# Mutating a minibinder against a cupin domain protein

The target is an (S)-ureidoglycine aminohydrolase cupin domain-containing protein from Alphaproteobacteria.

Target sequence: MNKGLITNFSKNAPVRQVVDDTKNNISGDPLFGRWLHFEDRSGVIRSGVWEANKSVFLDVMDGIVEFCQIIEGEVTIKSLDDGTVQTMKVGDAFVMENGSRMEWTVDNYVKKTFVIVRIAENRD

Starting binder: SKVEEKVEELIEKLKEFFKKNGISKDDVAAKHMLRVFRRKAKMKLSPEEIEDLRGGAEFTVRVLAENHGLSPEAEEELLSLALQVVEVIKNN

Folding the sequences together gives this model.
């Protein structure tokens, strides 16, 4: 009999992955961090915590949908598809749909919880 | 330049700190810190850009301390060295 498992992000932090990704960076010298708390066996779902310091960068949802909730700091997100701009603050939750192209502006610092779901493309 | 020479002297102290504390020369955050300092040492920065550099250095120190389990005393030593670099660049 299979038992339900709970992954508690507050209890057993994974190794913090340091990401120095300059390809998508528009300005600043950010040093991104990711704690990958959960990844399902099939690689469809990834979830954890992510952080960024002062930066502007491009974020593209390529074959994925991402849920985020801000847990510290804030970020301003501009949709490059329609020009809408929203500032997300602690407690705000949002979804970036597959195919969206976003510009993130982090004026100081942001930390978020995230869930990334890989979209099963219909025979792509 | 004189600023670049002083920054390189401090970078050597940072490298010694990393070695003493078991932080690999290939550590991503350590390399990032040194690369940013070398690049900024070649520039005249506005007051806002200096504050950004200081904030980035503080953040990178925190990352290194967390990832490598630095004692509070070692973290303070690293922060002091990093902020000395910022001060040298500020006076460029």
């Amino acid at each position: 009999m299979n038992k339900g498992l709970i992954t508690n992000f507050s209890k057993n932090a994974p190794v913090r992955q340091v990401v120095d990704d300059t390809k998508n960076n528009i300005s600043g010298d950010p040093l991104f961090g990711r704690w990958l708390h959960f990844e399902d066996r099939s690689g469809v779902i990834r979830s954890g915590v992510w952080e960024a310091n002062k930066s502007v960068f491009l974020d593209v949802m390529d074959g994925i949908v991402e849920f985020c909730q801000i847990i510290e700091g804030e970020v301003t997100i501009k949709s490059l598809d329609d020009g809408t701009v929203q500032t997300m603050k602690v407690g705000d939750a949002f979804v970036m749909e597959n195919g969206s192209r976003m510009e993130w502006t982090v004026d100081n610092y942001v930390k978020k919880t995230f869930v990334i779901v890989r979209i099963a493309e219909n025979r792509d | 330049s004189k600023v670049e020479e002083k920054v390189e002297e401090l970078i050597e102290k940072l490298k010694e700190f990393f070695k003493k504390n078991g932080i690999s020369k290939d550590d991503v955050a350590a390399k990032h810190m040194l690369r940013v300092f070398r690049r900024k040492a070649k520039m005249k920065l506005s007051p806002e850009e200096i504050e950004d550099l200081r904030g980035g250095a503080e953040f990178t120190v925190r990352v290194l301390a967390e990832n490598h389990g630095l004692s509070p005393e070692a973290e303070e030593e690293l922060l002091s060295l990093a902020l000395q670099v910022v001060e040298v660049i500020k006076n460029n």

All structures and binding outcomes here are computed predictions, not assay measurements.

1. Val63, on the binder's third helix, packs against the target's Arg16 and Leu31; what does Val63Glu do? Predicted binding is far weaker than for the reference, meaning the best design so far, here the starting binder. The mutant has no reliable placement on the target. Glutamate might pair with arginine, but burying its charge beside leucine probably costs more than that repays. Valine stays.

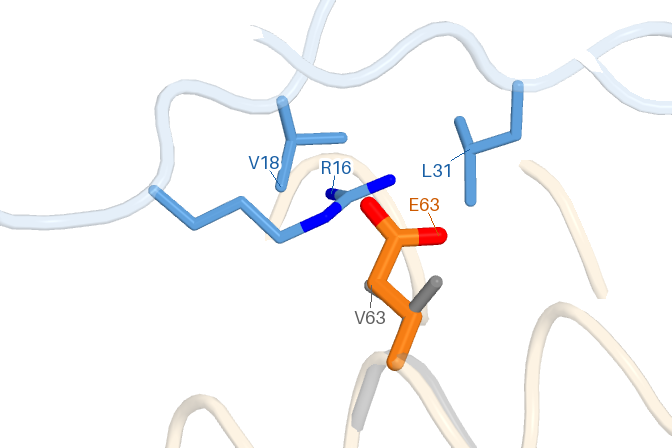
Val63Glu laid onto the earlier pose near target Arg16, Val18 and Leu31, with the old side chain gray, the new one orange and target residues blue. Dashes in these pictures mark polar contacts in a single prediction; some don't hold up in repeat predictions, and the text doesn't count them.

2. Arg39, on the binder's second helix, forms a salt bridge with the target's Asp29; how does Arg39Lys fare? It is a better predicted binder and becomes the reference. Lysine keeps the positive charge and the salt bridge. Its smaller charged tip may fit more easily, though the contacts do not explain the gain.

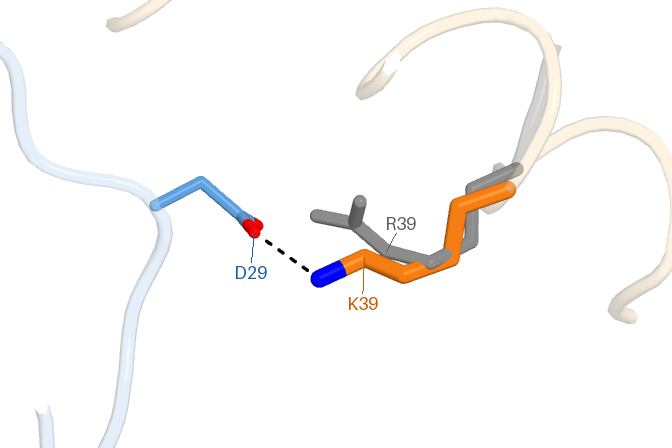
Arg39Lys with target Asp29.

3. The binder's Ala29, on the second helix, only grazes the target's Val18 and Leu31; what follows from Ala29Arg? Predicted affinity decreases sharply, and alanine is kept. No dependable bound arrangement emerges. The light contact probably reflects a tight, nonpolar space that suits a methyl group but cannot take a long, charged chain.

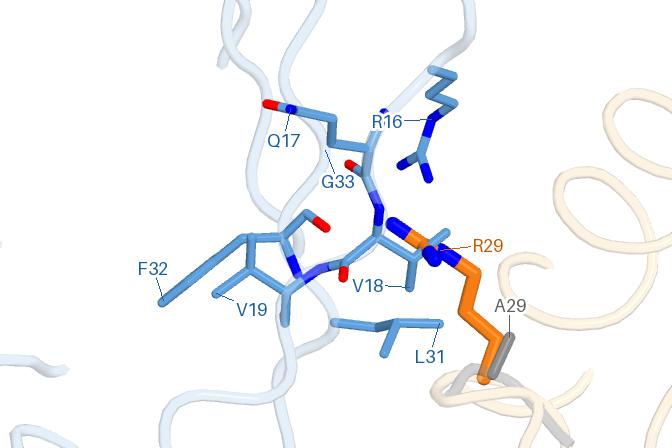
Ala29Arg laid onto the earlier pose, with target Arg16, Val18, Leu31 and their neighbors.

4. Phe59, on the binder's third helix, rests against the target's Leu31, Asn53 and Tyr109; what is the effect of Phe59Leu? The mutant scores far below the reference and is dropped. Leucine still reaches Leu31 and Asn53 but misses Tyr109. The binder's His32 and Arg35 lose hold of target Asp20, while its Glu48 and Asp52 gain salt bridges to target Lys54. This suggests that the binder shifts without an aromatic ring to seat it.

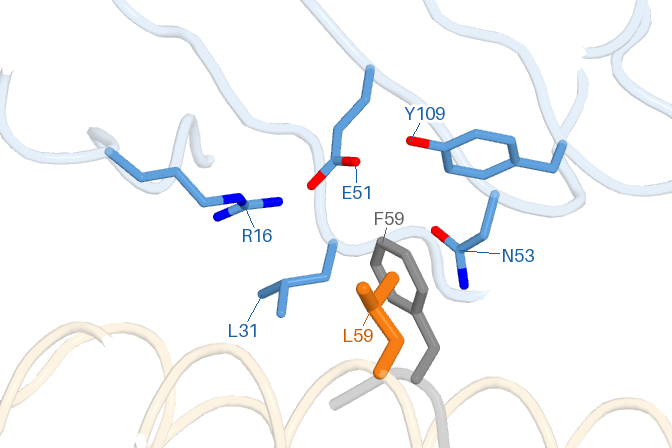
Phe59Leu with target Leu31, Asn53, Tyr109 and their neighbors.

5. What about Val63Ile, at the binder position that lies against the target's Arg16 and Leu31? Predicted affinity increases, making this mutant the reference. Isoleucine keeps both contacts, and the binder's Asn67 gains hydrogen bonds to the side chain and backbone of Arg16. The extra carbon preserves valine's branched, nonpolar character and may settle the helix more snugly in this design.

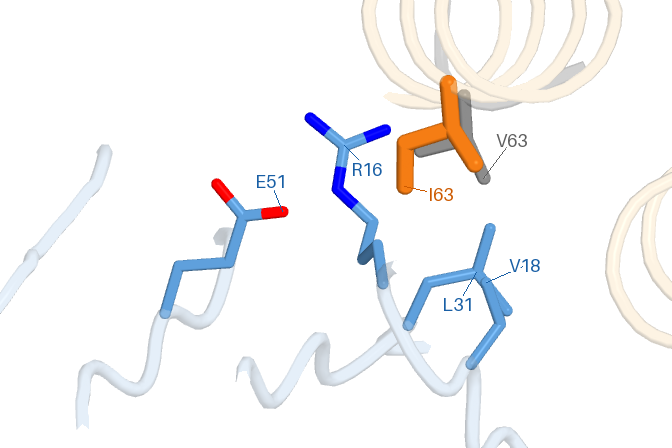
Val63Ile with target Arg16, Val18, Leu31 and Glu51.

6. Gly56, on the binder's third helix, brushes the target's Asn53; how does Gly56Leu compare? It is predicted to be severely damaging, so glycine remains. The model cannot dock this mutant with confidence. Having no side chain, glycine probably lets the helix approach the target more closely than leucine permits.

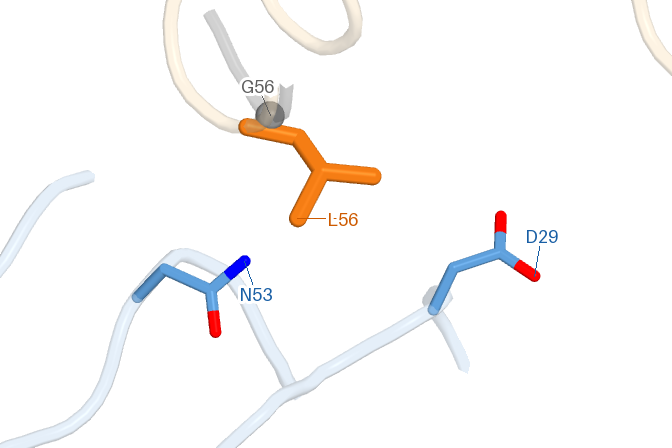
Gly56Leu with target Asp29 and Asn53.

7. In the reference, the binder's Phe59 contacts the target's Leu31, Glu51, Asn53 and Tyr109; what happens with Phe59Lys? The mutant is a much poorer predicted binder and is discarded. Its position on the target is uncertain. Although Glu51 offers an opposite charge, a thin, flexible lysine seems unable to replace a ring's broad packing surface.

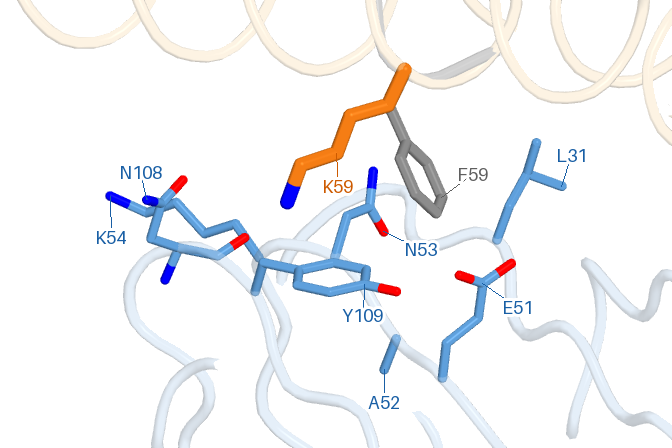
Phe59Lys laid onto the earlier pose, with target Leu31, Glu51, Asn53, Tyr109 and their neighbors.

8. His32, on the binder's second helix, packs against the target's Asp20, Asp29 and Leu31 and hydrogen-bonds to the Asp29 backbone; what does His32Phe change? Predicted binding is much weaker, and histidine stays. Phenylalanine keeps the packing and also reaches target Pro30, but its ring cannot make the hydrogen bond. The binder's Asn67 also loses its bond to the target's Arg16 backbone. A site lined by aspartates probably needs histidine's polar nitrogens more than extra nonpolar surface.

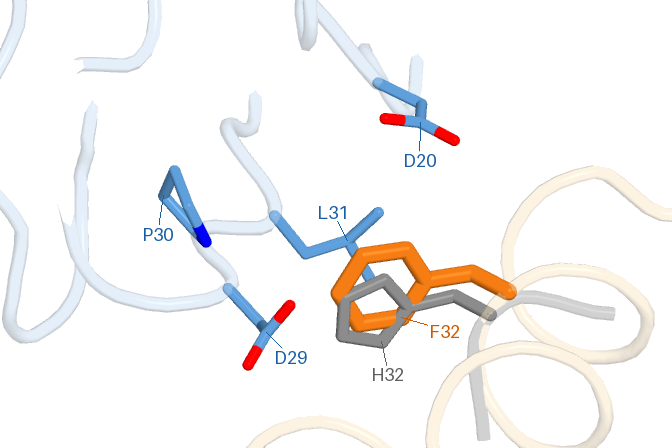
His32Phe with target Asp20, Asp29, Pro30 and Leu31.

9. The binder's Ala29 lightly meets the target's Val18 and Leu31, while its Phe59 lies on Leu31, Glu51, Asn53 and Tyr109; how do Ala29Phe and Phe59Tyr fare together? The mutant scores far below the reference, and neither mutation is adopted. No convincing complex forms in the model. Crowding at position 29 would fit the arginine result, but this pair alone cannot assign blame.

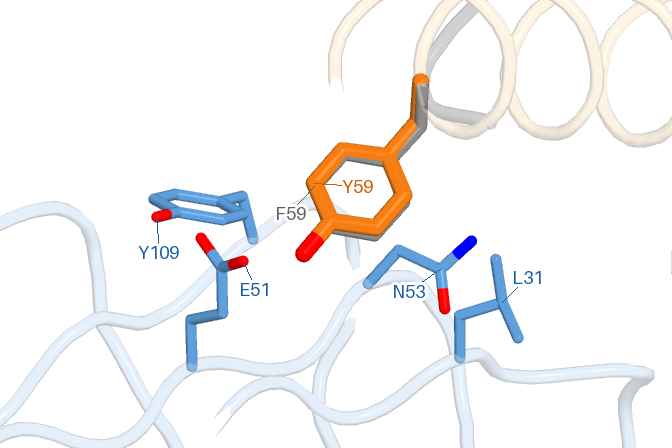
Phe59Tyr laid onto the earlier pose, with target Leu31, Glu51, Asn53 and Tyr109.

10. What results when Phe59Tyr, at that same ring site, is paired with Val85Ala, at a position on the binder's fourth helix with no lasting target contact? The pair is predicted to be advantageous, and both mutations enter the reference. Tyr59 packs against the target's Leu31, Asn53 and Tyr109 and hydrogen-bonds to Glu51 and the Leu31 backbone. The binder's Ile63 loses contact with Leu31, and Ala85 stays out of the interface. A ring bearing a hydroxyl plausibly suits this partly polar site, although neither mutation is tested alone. The result also points to Ala29Phe as the likely problem in the previous mutant.

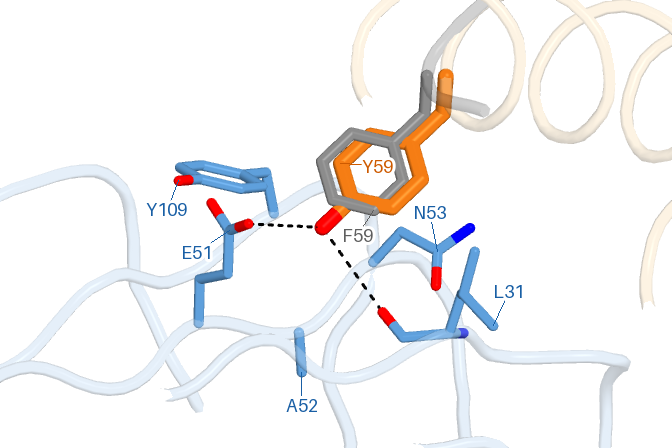
Phe59Tyr with target Leu31, Glu51, Ala52, Asn53 and Tyr109.

11. With Tyr59 in place, the binder's Ala29 still just skims the target's Val18 and Leu31; what does Ala29Arg do now? Predicted affinity again decreases steeply, leaving the reference unchanged. The mutant finds no trustworthy binding position, presumably because the space remains too tight for arginine.

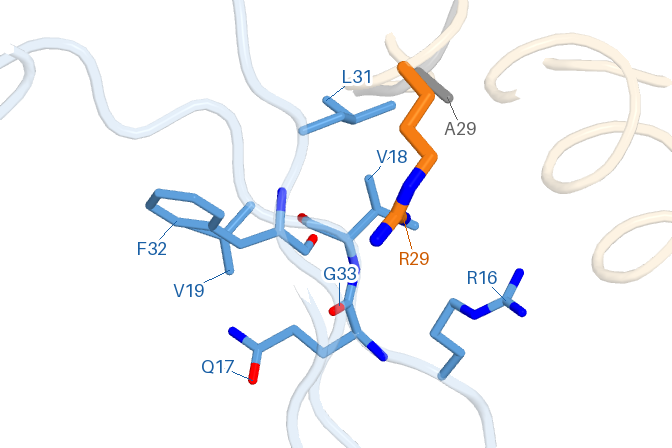
Ala29Arg laid onto the earlier pose, with target Val18, Leu31 and surrounding residues.

12. The binder's Val36, on the second helix, packs against the target's Asp29, and its Tyr59 makes the ring contacts and hydrogen bonds described above; what comes of Val36Leu with Tyr59Gln? The mutant is a far poorer predicted binder and is set aside. How it would sit on the target is unresolved. Glutamine can hydrogen-bond but lacks a ring, echoing the other nonaromatic residues at position 59. The longer Leu36 may also contribute.

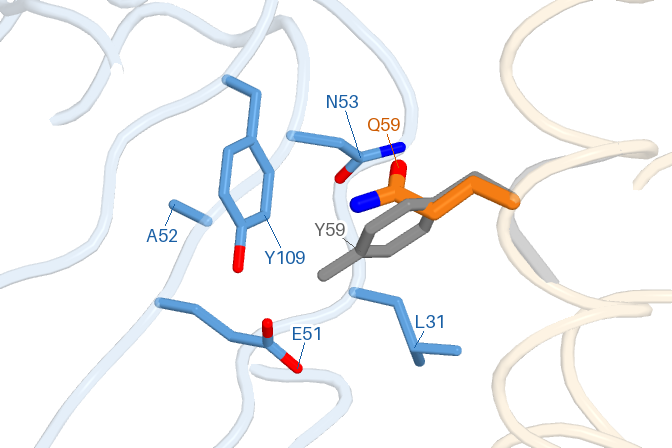
Tyr59Gln laid onto the earlier pose, with target Leu31, Glu51, Ala52, Asn53 and Tyr109.

13. Asp52, on the binder's third helix, lies against the target's Lys54; how does Asp52Met perform? It is predicted to be strongly damaging, so aspartate is retained. Methionine still touches Lys54, but the binder's Asn67 loses its hydrogen bonds to target Arg16. Removing a negative charge near lysine may weaken the attraction, though the contacts do not clearly explain so large an effect.

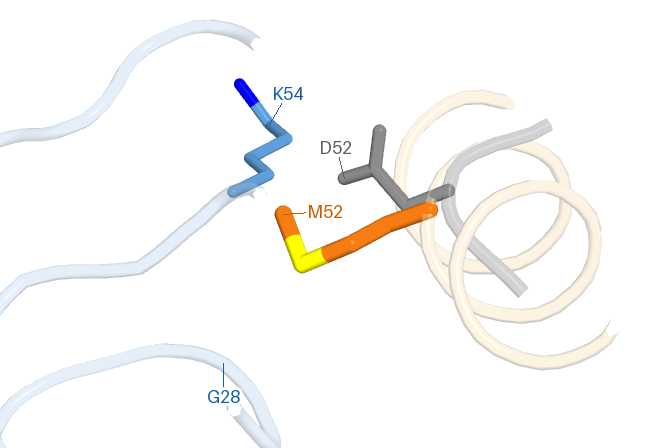
Asp52Met with target Gly28 and Lys54.

14. Val3, on the binder's first helix, has no persistent target contact, and Ile63 packs against the target's Arg16; what do Val3Thr and Ile63Val do together? They are predicted to be tolerated, with about the same outcome as the reference, which is kept. Thr3 remains outside the interface, while Val63 packs against Arg16 and makes a backbone hydrogen bond to it. Either branched residue seems workable at position 63 here, although Val3Thr could mask a difference.

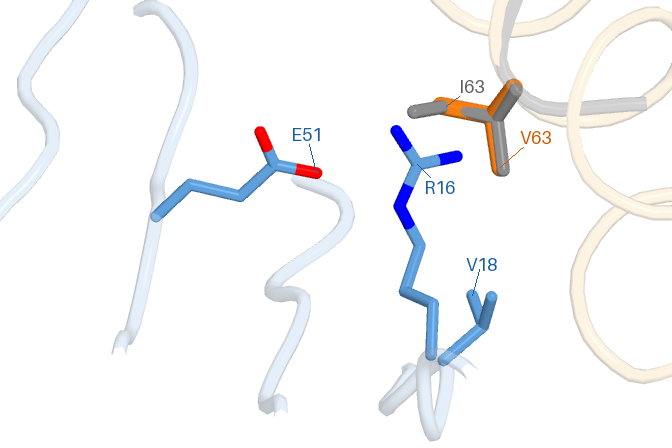
Ile63Val with target Arg16, Val18 and Glu51.

15. On the binder's third helix, Arg62 grazes the target's Tyr109, and Asn67 packs against and hydrogen-bonds to the target's Arg16; what is the effect of Arg62Asn with Asn67Ser? Predicted binding is essentially unchanged, and the reference stands. Asn62 makes no steady contact, and Ser67 only brushes target Val18. The binder's Tyr59 also loses its bond to target Glu51, and Ile63 no longer packs against Arg16. These interactions appear dispensable in this mutant, perhaps because water can satisfy the freed polar groups.

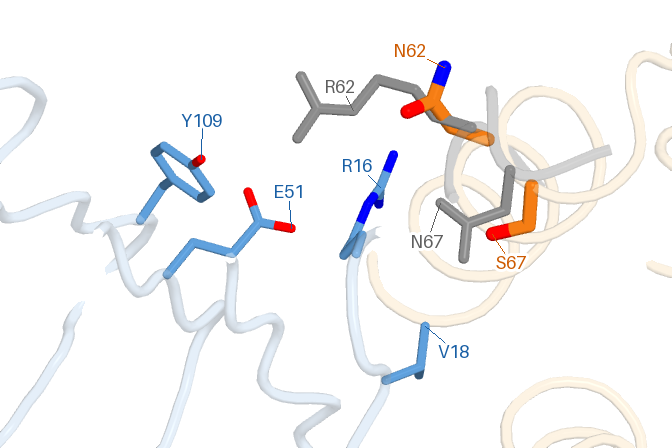
Arg62Asn and Asn67Ser with target Arg16, Val18, Glu51 and Tyr109.

16. The binder's His32 hydrogen-bonds to the target's Asp20 and the Asp29 backbone, and nearby Arg35 forms a salt bridge with Asp20; how do His32Tyr and Arg35Tyr fare together? The mutant scores far below the reference and is not kept. The model gives it no credible placement. Bulky, neutral rings probably suit this acidic patch poorly, though the separate effects are unknown.

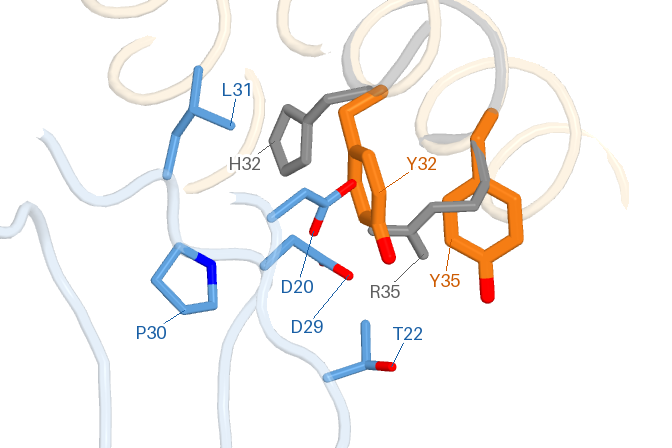
His32Tyr and Arg35Tyr laid onto the earlier pose, with target Asp20, Asp29 and neighboring residues.

The best design overall is mutant 10, carrying Arg39Lys, Phe59Tyr, Val63Ile and Val85Ala. It is a far better predicted binder than the starting design, and its interface is modelled with confidence.

Final binder: SKVEEKVEELIEKLKEFFKKNGISKDDVAAKHMLRVFRKKAKMKLSPEEIEDLRGGAEYTVRILAENHGLSPEAEEELLSLALQAVEVIKNN

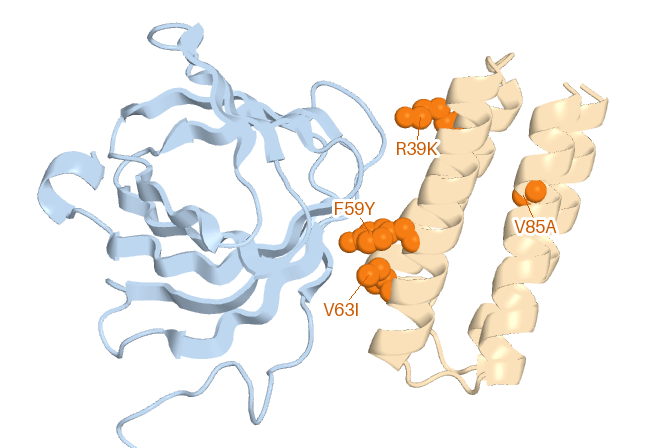
The final complex, with the target pale blue, the binder pale orange and side chains that differ from the start as orange spheres.

The predictions favor a binder whose second helix meets the target's acidic loop residues with polar and positive side chains. That means His32 between target Asp20 and Asp29, Arg35 facing Asp20, and Lys39 and Lys40 facing Asp29. Binder Val28 and Val36 add compact packing, though their importance is not isolated.

On the third helix, the predictions favor an aromatic ring at position 59 against target Leu31, Asn53 and Tyr109, with tyrosine in the best design. They also favor isoleucine or valine at 63 beside target Arg16, and aspartate at 52 near target Lys54. Binder Thr60 packs against Leu31 and Glu66 pairs with Arg16, both untested, while positions 62 and 67 appear more forgiving.

The changes to avoid, by these predictions, are bulk in place of the binder's Ala29 or Gly56, loss of the ring at 59, a negative charge at 63, methionine at 52 and a nonpolar ring in place of His32.